# Mutating a minibinder against a bacterial dehydratase

The target is a bacterial dehydratase.

Target sequence: MRFGRYYEEFDLGAVYRHAPGKTVTEHDNHQFCQLTMNHHPLHLDASYAVRTTQFRRDVVVGSYVYALLLGMSVPDVSGKAVANLEVQPLRHLAPVFHGDTVHGESTVLDKTESRRRKDHGAVTVETRGYNQDGTLVCVYGRRIIVPRRTLTGRPATEPCGAAGAA

Starting minibinder: GSEKPKVEVIQFGKNVTLVFQEPGEPPLEPGEVVPRKAFKFENVENPSKEEVEELFQKVVKKYPEYEEYEIEYQ

Co-folded model of the target and the binder:
Amino acid sequence: MRFGRYYEEFDLGAVYRHAPGKTVTEHDNHQFCQLTMNHHPLHLDASYAVRTTQFRRDVVVGSYVYALLLGMSVPDVSGKAVANLEVQPLRHLAPVFHGDTVHGESTVLDKTESRRRKDHGAVTVETRGYNQDGTLVCVYGRRIIVPRRTLTGRPATEPCGAAGAA
Amino acid sequence: GSEKPKVEVIQFGKNVTLVFQEPGEPPLEPGEVVPRKAFKFENVENPSKEEVEELFQKVVKKYPEYEEYEIEYQ
């Protein structure tokens, strides 16, 4: 089972379709709102949402959708990352409701060698979330630092020089 | 035909990446990887449609196989 990628394993333009998808429940959304102190009635109070929105339904909080997509991407993208340097503007493009299923995918936008860590590289990806109807609901980008792979596929995790000093 | 392959224009920071679909690309199942080709352009922040077309033509000049691609924005 893959858990993140070494720098060399990312190819520019590659798209990773994350598995599995997630059906978002009312419980998921409410728990997240409580954990994060987002008590806006739009997310918690169905009567309020019926009265005040064109959707006439309570809405999954956008920050949950972001967090969900980030988690879905970890095995394909950031499981080996040692740093997350930057998250570019998060866009919420359509509402997510309780009962919707969210799927994620990530596209490799850039790879650059790290100036500070010669045994690492920087990778930039864009992650997209879609609902069960194929509607794009969320997009964001991020830049991460991942290790380089050594010859024969071994990670560059051994201290340089320590073993060789013997 | 009616379904020209697409090139997507993706902005991150001050860079723009053009991402080209694979010819005959099948529908992707969850857990699969699509090996698209991409080209990054630095110091291109919030380009106009005309500027994006210029970047696309730079790629086509070097790789004529992309000439029939249609530009798609998010």

All structures and binding effects here are computed, so however plausible they seem, none has been measured.

## Candidate 1: F12H

Phe12, in the binder's first strand, lies against the target's Glu86, Gln88, Thr124 and Gly141 through Arg143. Histidine is predicted to improve binding, and this candidate becomes the working design. His12 keeps the Thr124 contact but turns toward the target's Leu109 and Asp110, while binder Gln74 leaves target Arg128. A smaller ring that can hydrogen-bond may suit these largely polar surroundings.

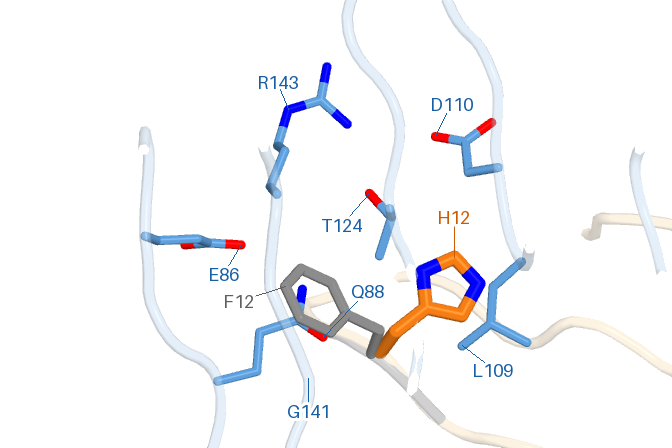
F12H near target Glu86, Leu109, Asp110 and Thr124, with the old side chain gray, the new one orange and target residues blue. Throughout, dashed lines are the polar contacts of just the one model drawn; some don't hold up in repeat predictions, and the text doesn't count them.

## Candidate 2: L28I

The binder's loop residue Leu28 touches target Val15 and Arg17, with a backbone hydrogen bond to the latter. Predicted binding is essentially unchanged, so leucine stays. Ile28 retains only side-chain packing with Arg17, which suggests that the other contacts are dispensable here.

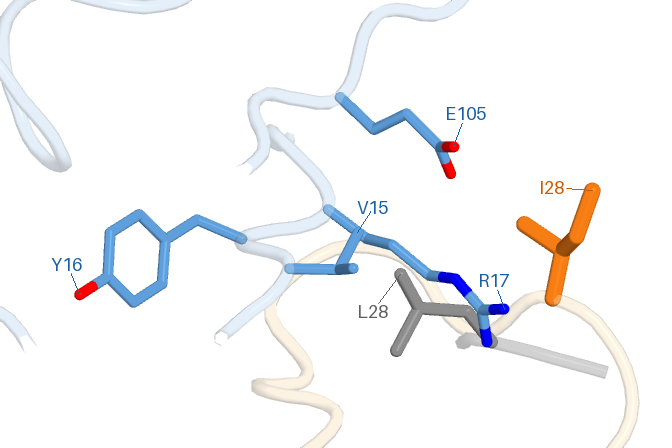
L28I beside target Val15, Tyr16 and Arg17.

## Candidate 3: E8K, R36L

Binder Glu8, in the first strand, forms a salt bridge with target Arg128, and Arg36, in the third, rests against target Val15. The pair brings a large predicted loss and is discarded. No reliable bound arrangement emerges. Lysine would turn attraction to Arg128 into repulsion, a plausible cause, though R36L may contribute.

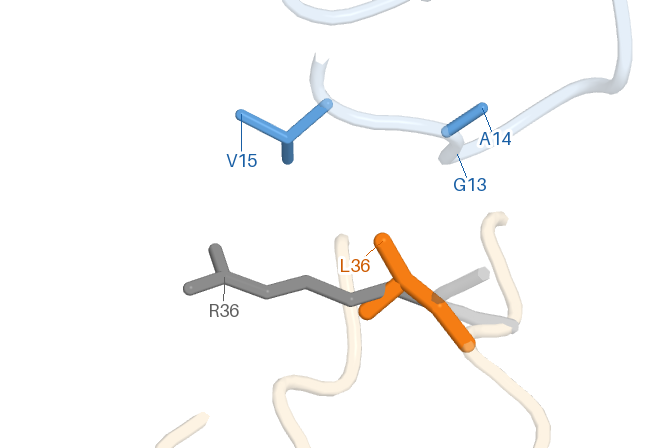
R36L near target Gly13, Ala14 and Val15, with the variant overlaid on the earlier pose.

## Candidate 4: I10K

Ile10, in the binder's first strand, makes a hydrophobic contact with target Leu109. Lysine performs about equally in silico and is not adopted. It still touches Leu109 and adds a salt bridge to target Glu126, but sits near the positive Arg128. The Glu8–Arg128 bridge and the His12–Thr124 contact both disappear, so gains and losses may cancel.

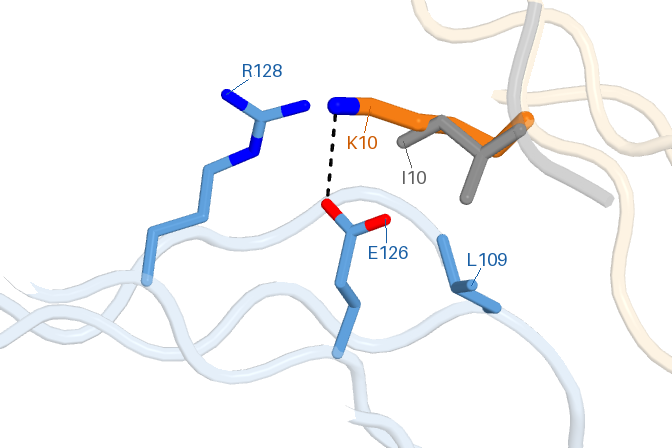
I10K among target Leu109, Glu126 and Arg128.

## Candidate 5: P35N, Y63N

Neither Pro35, in the binder's third strand, nor Tyr63, in a loop, has a lasting target contact. The candidate outperforms the working design in silico and replaces it.

Asn35 grazes target Asp11, Gly13 and Ala14, while Asn63 stays out of contact. Binder Arg36 gains a backbone hydrogen bond with Gly13. Proline lacks an amide hydrogen and restricts the backbone, so removing it may let the strands pair further, although the two mutations are not tested separately.

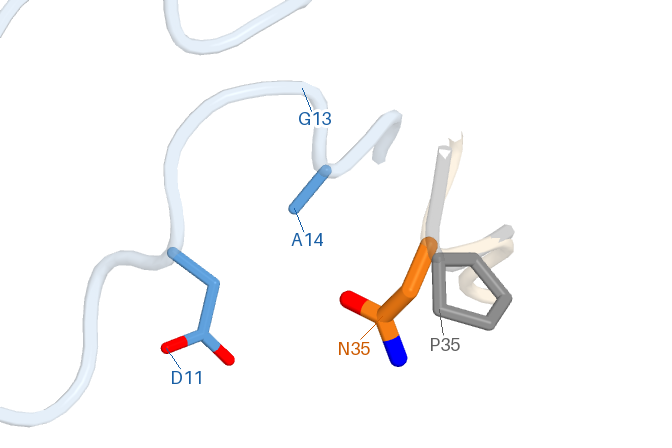
P35N alongside target Asp11, Gly13 and Ala14.

## Candidate 6: P5G

Pro5 sits in a loop near the binder's N-terminus, with no persistent hold on the target. Glycine gives a predicted gain and joins the working design. It makes no steady contact either, so the contacts leave this result unexplained.

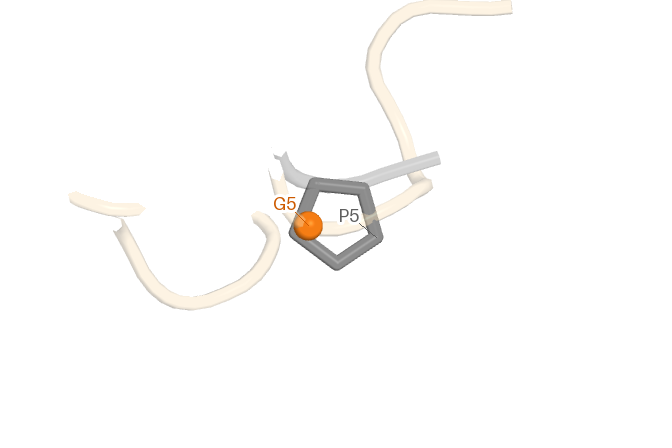
P5G, with no target residue close enough to draw.

## Candidate 7: I10L, H12F, E32W

Binder Ile10 touches target Leu109 and Glu126, and His12 touches Leu109, Asp110 and Thr124. Glu32, in the third strand, pairs its backbone with target Arg17. The combination is predicted to bind worse and is dropped.

Trp32 preserves the backbone bond, but Leu10 loses Glu126 and binder Val34 loses its packing with target Val15. Phe12 returns to the patch around Glu86. That reversal of Candidate 1 is a likely contributor, though its share is unknown.

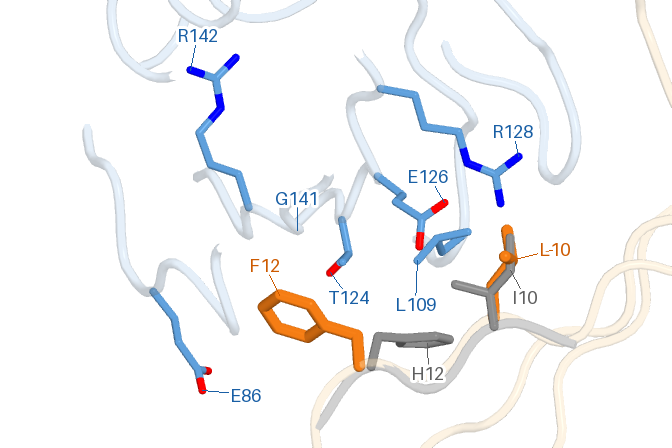
H12F and I10L near target Glu86, Leu109, Thr124 and Glu126.

## Candidate 8: L28I, V33F, F39E

Binder Leu28 contacts target Val15 and Arg17, and Val33, in the third strand, meets target Tyr16. Phe39, in the fourth strand, has no regular partner. Together the mutations are predicted to improve binding, and all three enter the working design.

Ile28 and Phe33 keep their predecessors' partners, Glu39 brushes target Leu12, and binder Pro30 loosens its contact with target Ala19. A larger hydrophobic surface against Tyr16 could help, as could a more soluble residue at 39. L28I was neutral earlier, but no single mutation can be credited.

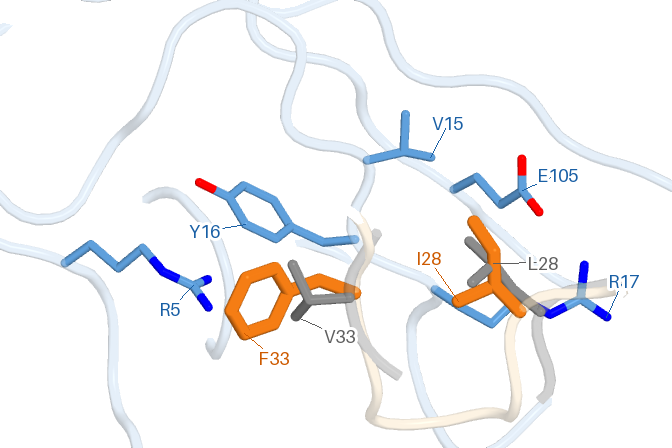
L28I and V33F beside target Val15, Tyr16 and Arg17.

## Candidate 9: I28Y

Binder Ile28 lies against target Val15 and Arg17. With tyrosine, the design underperforms badly in silico, so isoleucine remains. Tyr28 touches only Arg17. Losing Val15 cost nothing evident in Candidate 2, so the ring's bulk or shape seems a likelier problem than the missing contact.

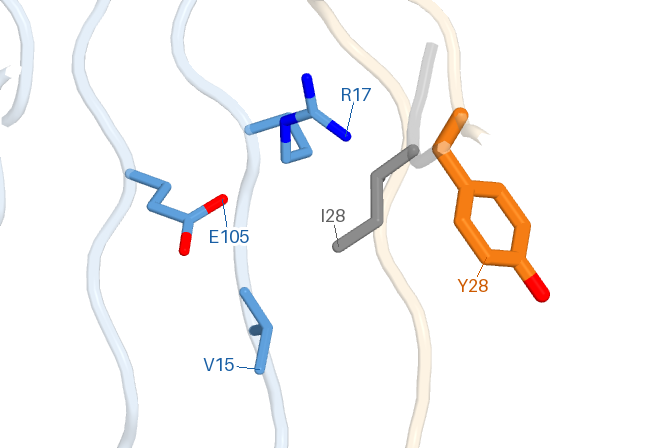
I28Y near target Val15, Arg17 and Glu105.

## Candidate 10: F33M

The binder's Phe33 leans on target Tyr16. Methionine leaves predicted binding about level, and the working design keeps phenylalanine. Met33 reaches the same tyrosine, suggesting that a flexible hydrophobic chain serves as well as an aromatic ring.

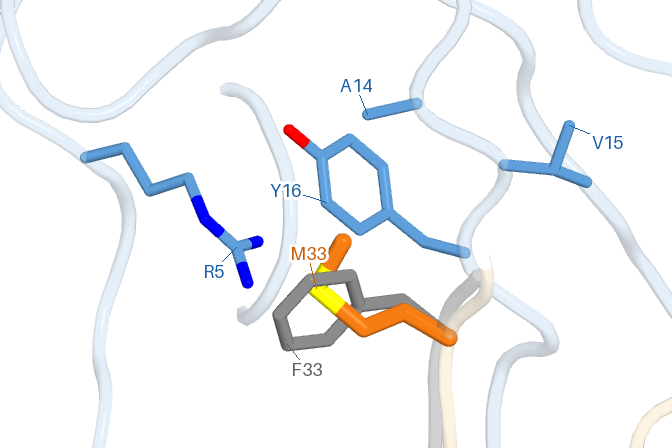
F33M next to target Arg5 and Tyr16.

## Candidate 11: P30E

Pro30, in a binder loop, skims target Arg17, His18 and Ala19. The result is a tie in silico, and proline stays. Glu30 sits more closely against Arg17 and Ala19 and hydrogen-bonds to target His103. Such a bond may barely repay the cost of taking a carboxylate away from water.

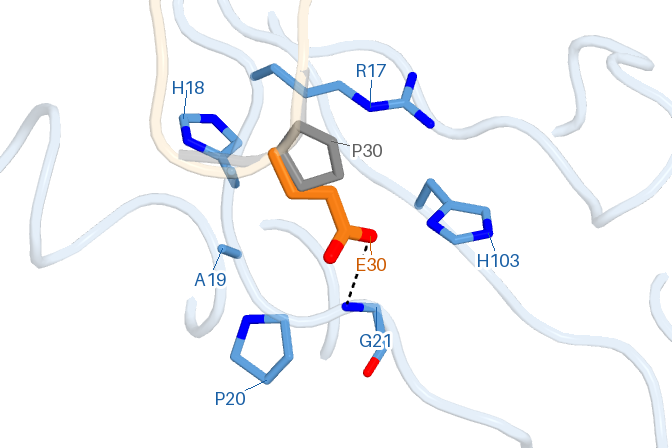
P30E near target Arg17, Ala19 and His103.

## Candidate 12: E8R, E29Y, A38D

Binder Glu8 bridges to target Arg128, loop residue Glu29 lightly touches Arg17, and Ala38, in the fourth strand, nestles against target Leu12. The set is predicted to impair binding severely and is rejected.

The binder cannot be placed with any certainty. As in Candidate 3, a positive charge at 8 would face Arg128, and Asp38 would also put a charge against a leucine. Either could hurt, and Tyr29's role is unresolved.

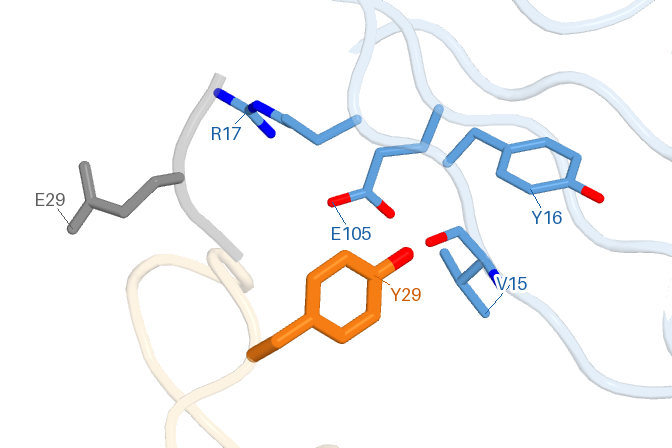
E29Y near target Val15, Arg17 and Glu105, with the variant superposed on the earlier pose.

## Candidate 13: H12Y, I28S, V34F

Binder His12 contacts target Leu109, Asp110 and Thr124, while Ile28 covers Val15 and Arg17. Val34, in the third strand, pairs its backbone with Val15. A large predicted loss follows, and none of these mutations is kept.

Tyr12 occupies phenylalanine's old patch, hydrogen-bonding to target Glu86 and Arg143. Ser28 trades hydrophobic packing for a hydrogen bond to Arg17. Phe34 keeps the backbone bond and presses against Val15 and Arg17, while binder Arg36 ends up near the like-charged Arg17. The new bonds may not offset this repulsion and the lost packing.

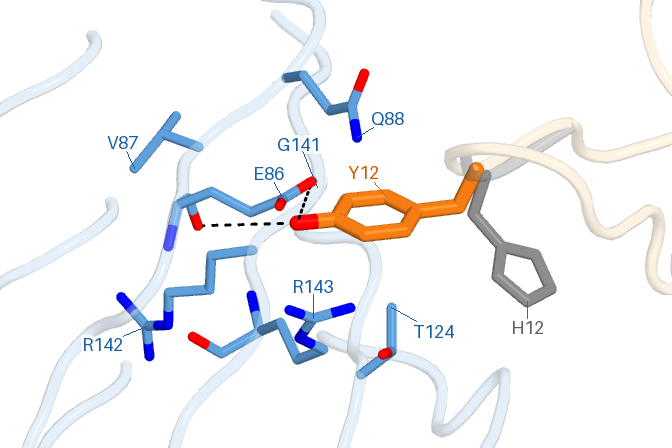
H12Y among target Glu86, Gln88, Thr124 and Arg143.

## Candidate 14: K40I

Lys40, in the binder's fourth strand, lies along target Asp110 and forms a salt bridge with it. Isoleucine is predicted to bind worse, so lysine is retained. Ile40 touches Asp110 and target Leu12, but the added hydrophobic contact apparently cannot replace the charge pairing.

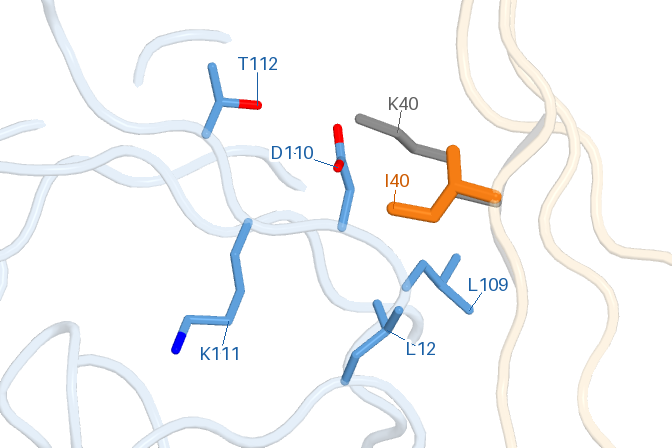
K40I near target Leu12 and Asp110.

## Candidate 15: I28F, E29K, Q74R

Binder Ile28 meets target Val15 and Arg17, Glu29 grazes Arg17, and the terminal Gln74 has no stable contact. This candidate underperforms by a wide margin in silico and is set aside.

Phe28 keeps both partners and adds a backbone bond to Arg17, while Lys29 stays marginally in touch with that arginine. Arg74 bridges to target Glu126 but approaches Arg91 and Arg128. Repulsion may be responsible, or a ring at 28 may again fit poorly.

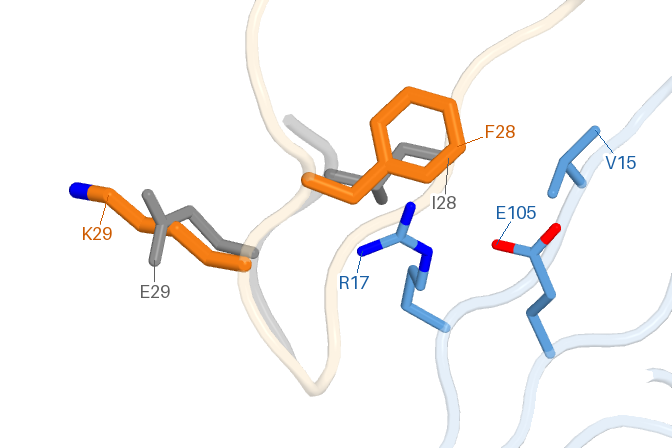
I28F and E29K beside target Val15, Arg17 and Glu105.

## Candidate 16: I10Y, H12Y, A38M

Binder Ile10 and His12 both touch target Leu109, His12 also reaches Asp110 and Thr124, and Ala38 abuts Leu12. The larger side chains are predicted to bind much worse, and the working design stands.

Tyr10 hydrogen-bonds to target Thr107, Tyr12 does so to Glu86, and Met38 spreads over Leu12, Gly13 and Leu109. However, binder Thr17 loses its hydrogen bond to the Leu109 backbone, and Lys40 no longer lies along Asp110. The added bulk may displace these established contacts.

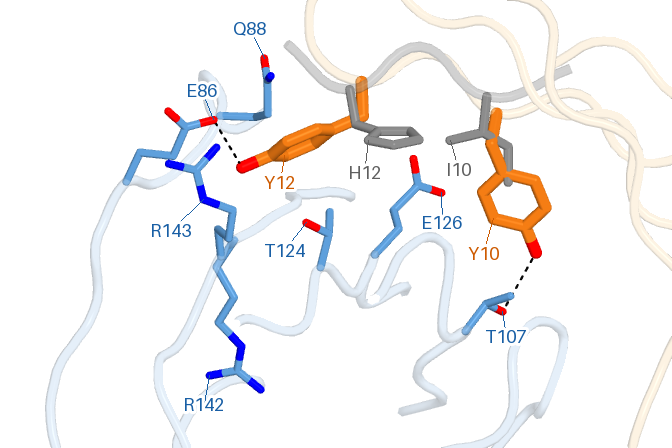
H12Y and I10Y near target Glu86, Gln88, Thr107 and Glu126.

## Candidate 17: I10Y, E32F, Q74Y

Binder Ile10 rests on target Leu109, Glu32 shares a backbone bond with Arg17, and Gln74 is free of steady contacts. The predicted loss is large, and the mutations are discarded. The model finds no dependable binding mode, so there are no contacts to explain it. Crowding by Tyr10, also present in Candidate 16, is one possibility.

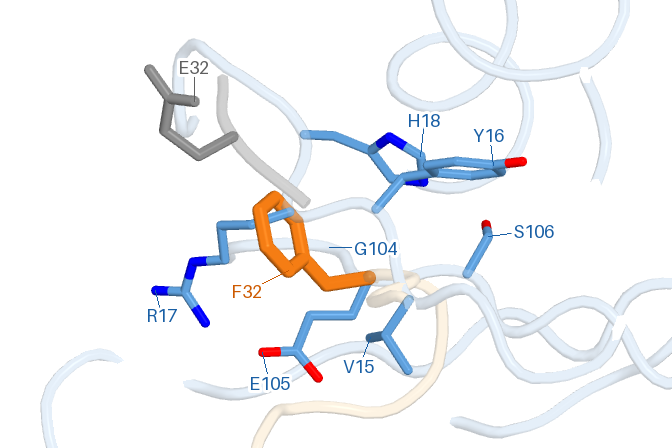
E32F near target Tyr16, Arg17 and His18, with the variant placed on the earlier pose.

## What the predictions favor

The best design is Candidate 8, carrying P5G, F12H, L28I, V33F, P35N, F39E and Y63N. It is predicted to bind far better than the start, with a confidently modelled interface.

Final sequence: GSEKGKVEVIQHGKNVTLVFQEPGEPPIEPGEFVNRKAEKFENVENPSKEEVEELFQKVVKKNPEYEEYEIEYQ

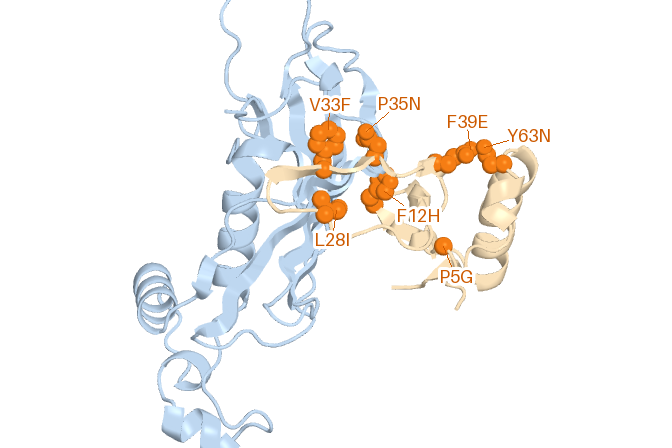
The final complex, with the target pale blue, the binder pale orange and mutated side chains as orange spheres.

The predictions favor a binder that pairs with the target's exposed strand. Binder Gly31, Glu32, Val34 and Arg36 make backbone bonds to target Arg17, Val15 and Gly13, and a non-proline residue at 35 may help. Binder Thr17 adds a hydrogen bond to the Leu109 backbone.

Around this pairing, the favored binder has Glu8 facing target Arg128, Lys40 facing Asp110, and histidine at 12 near Leu109, Asp110 and Thr124. Hydrophobic contacts come from leucine or isoleucine at 28 against Val15 and Arg17, and phenylalanine or methionine at 33 against Tyr16. Ile10 covers Leu109, though lysine is tolerated there, and the small Ala38 meets Leu12.

The clearest things to avoid are tyrosine at 28, phenylalanine at 12 and giving up the salt bridge at 40. Positive charge at 8 or 74, tyrosine at 10 or 12, and bulk or charge at 38 also look unfavorable, but were tried only in combinations. Extra contacts alone often bring no predicted gain.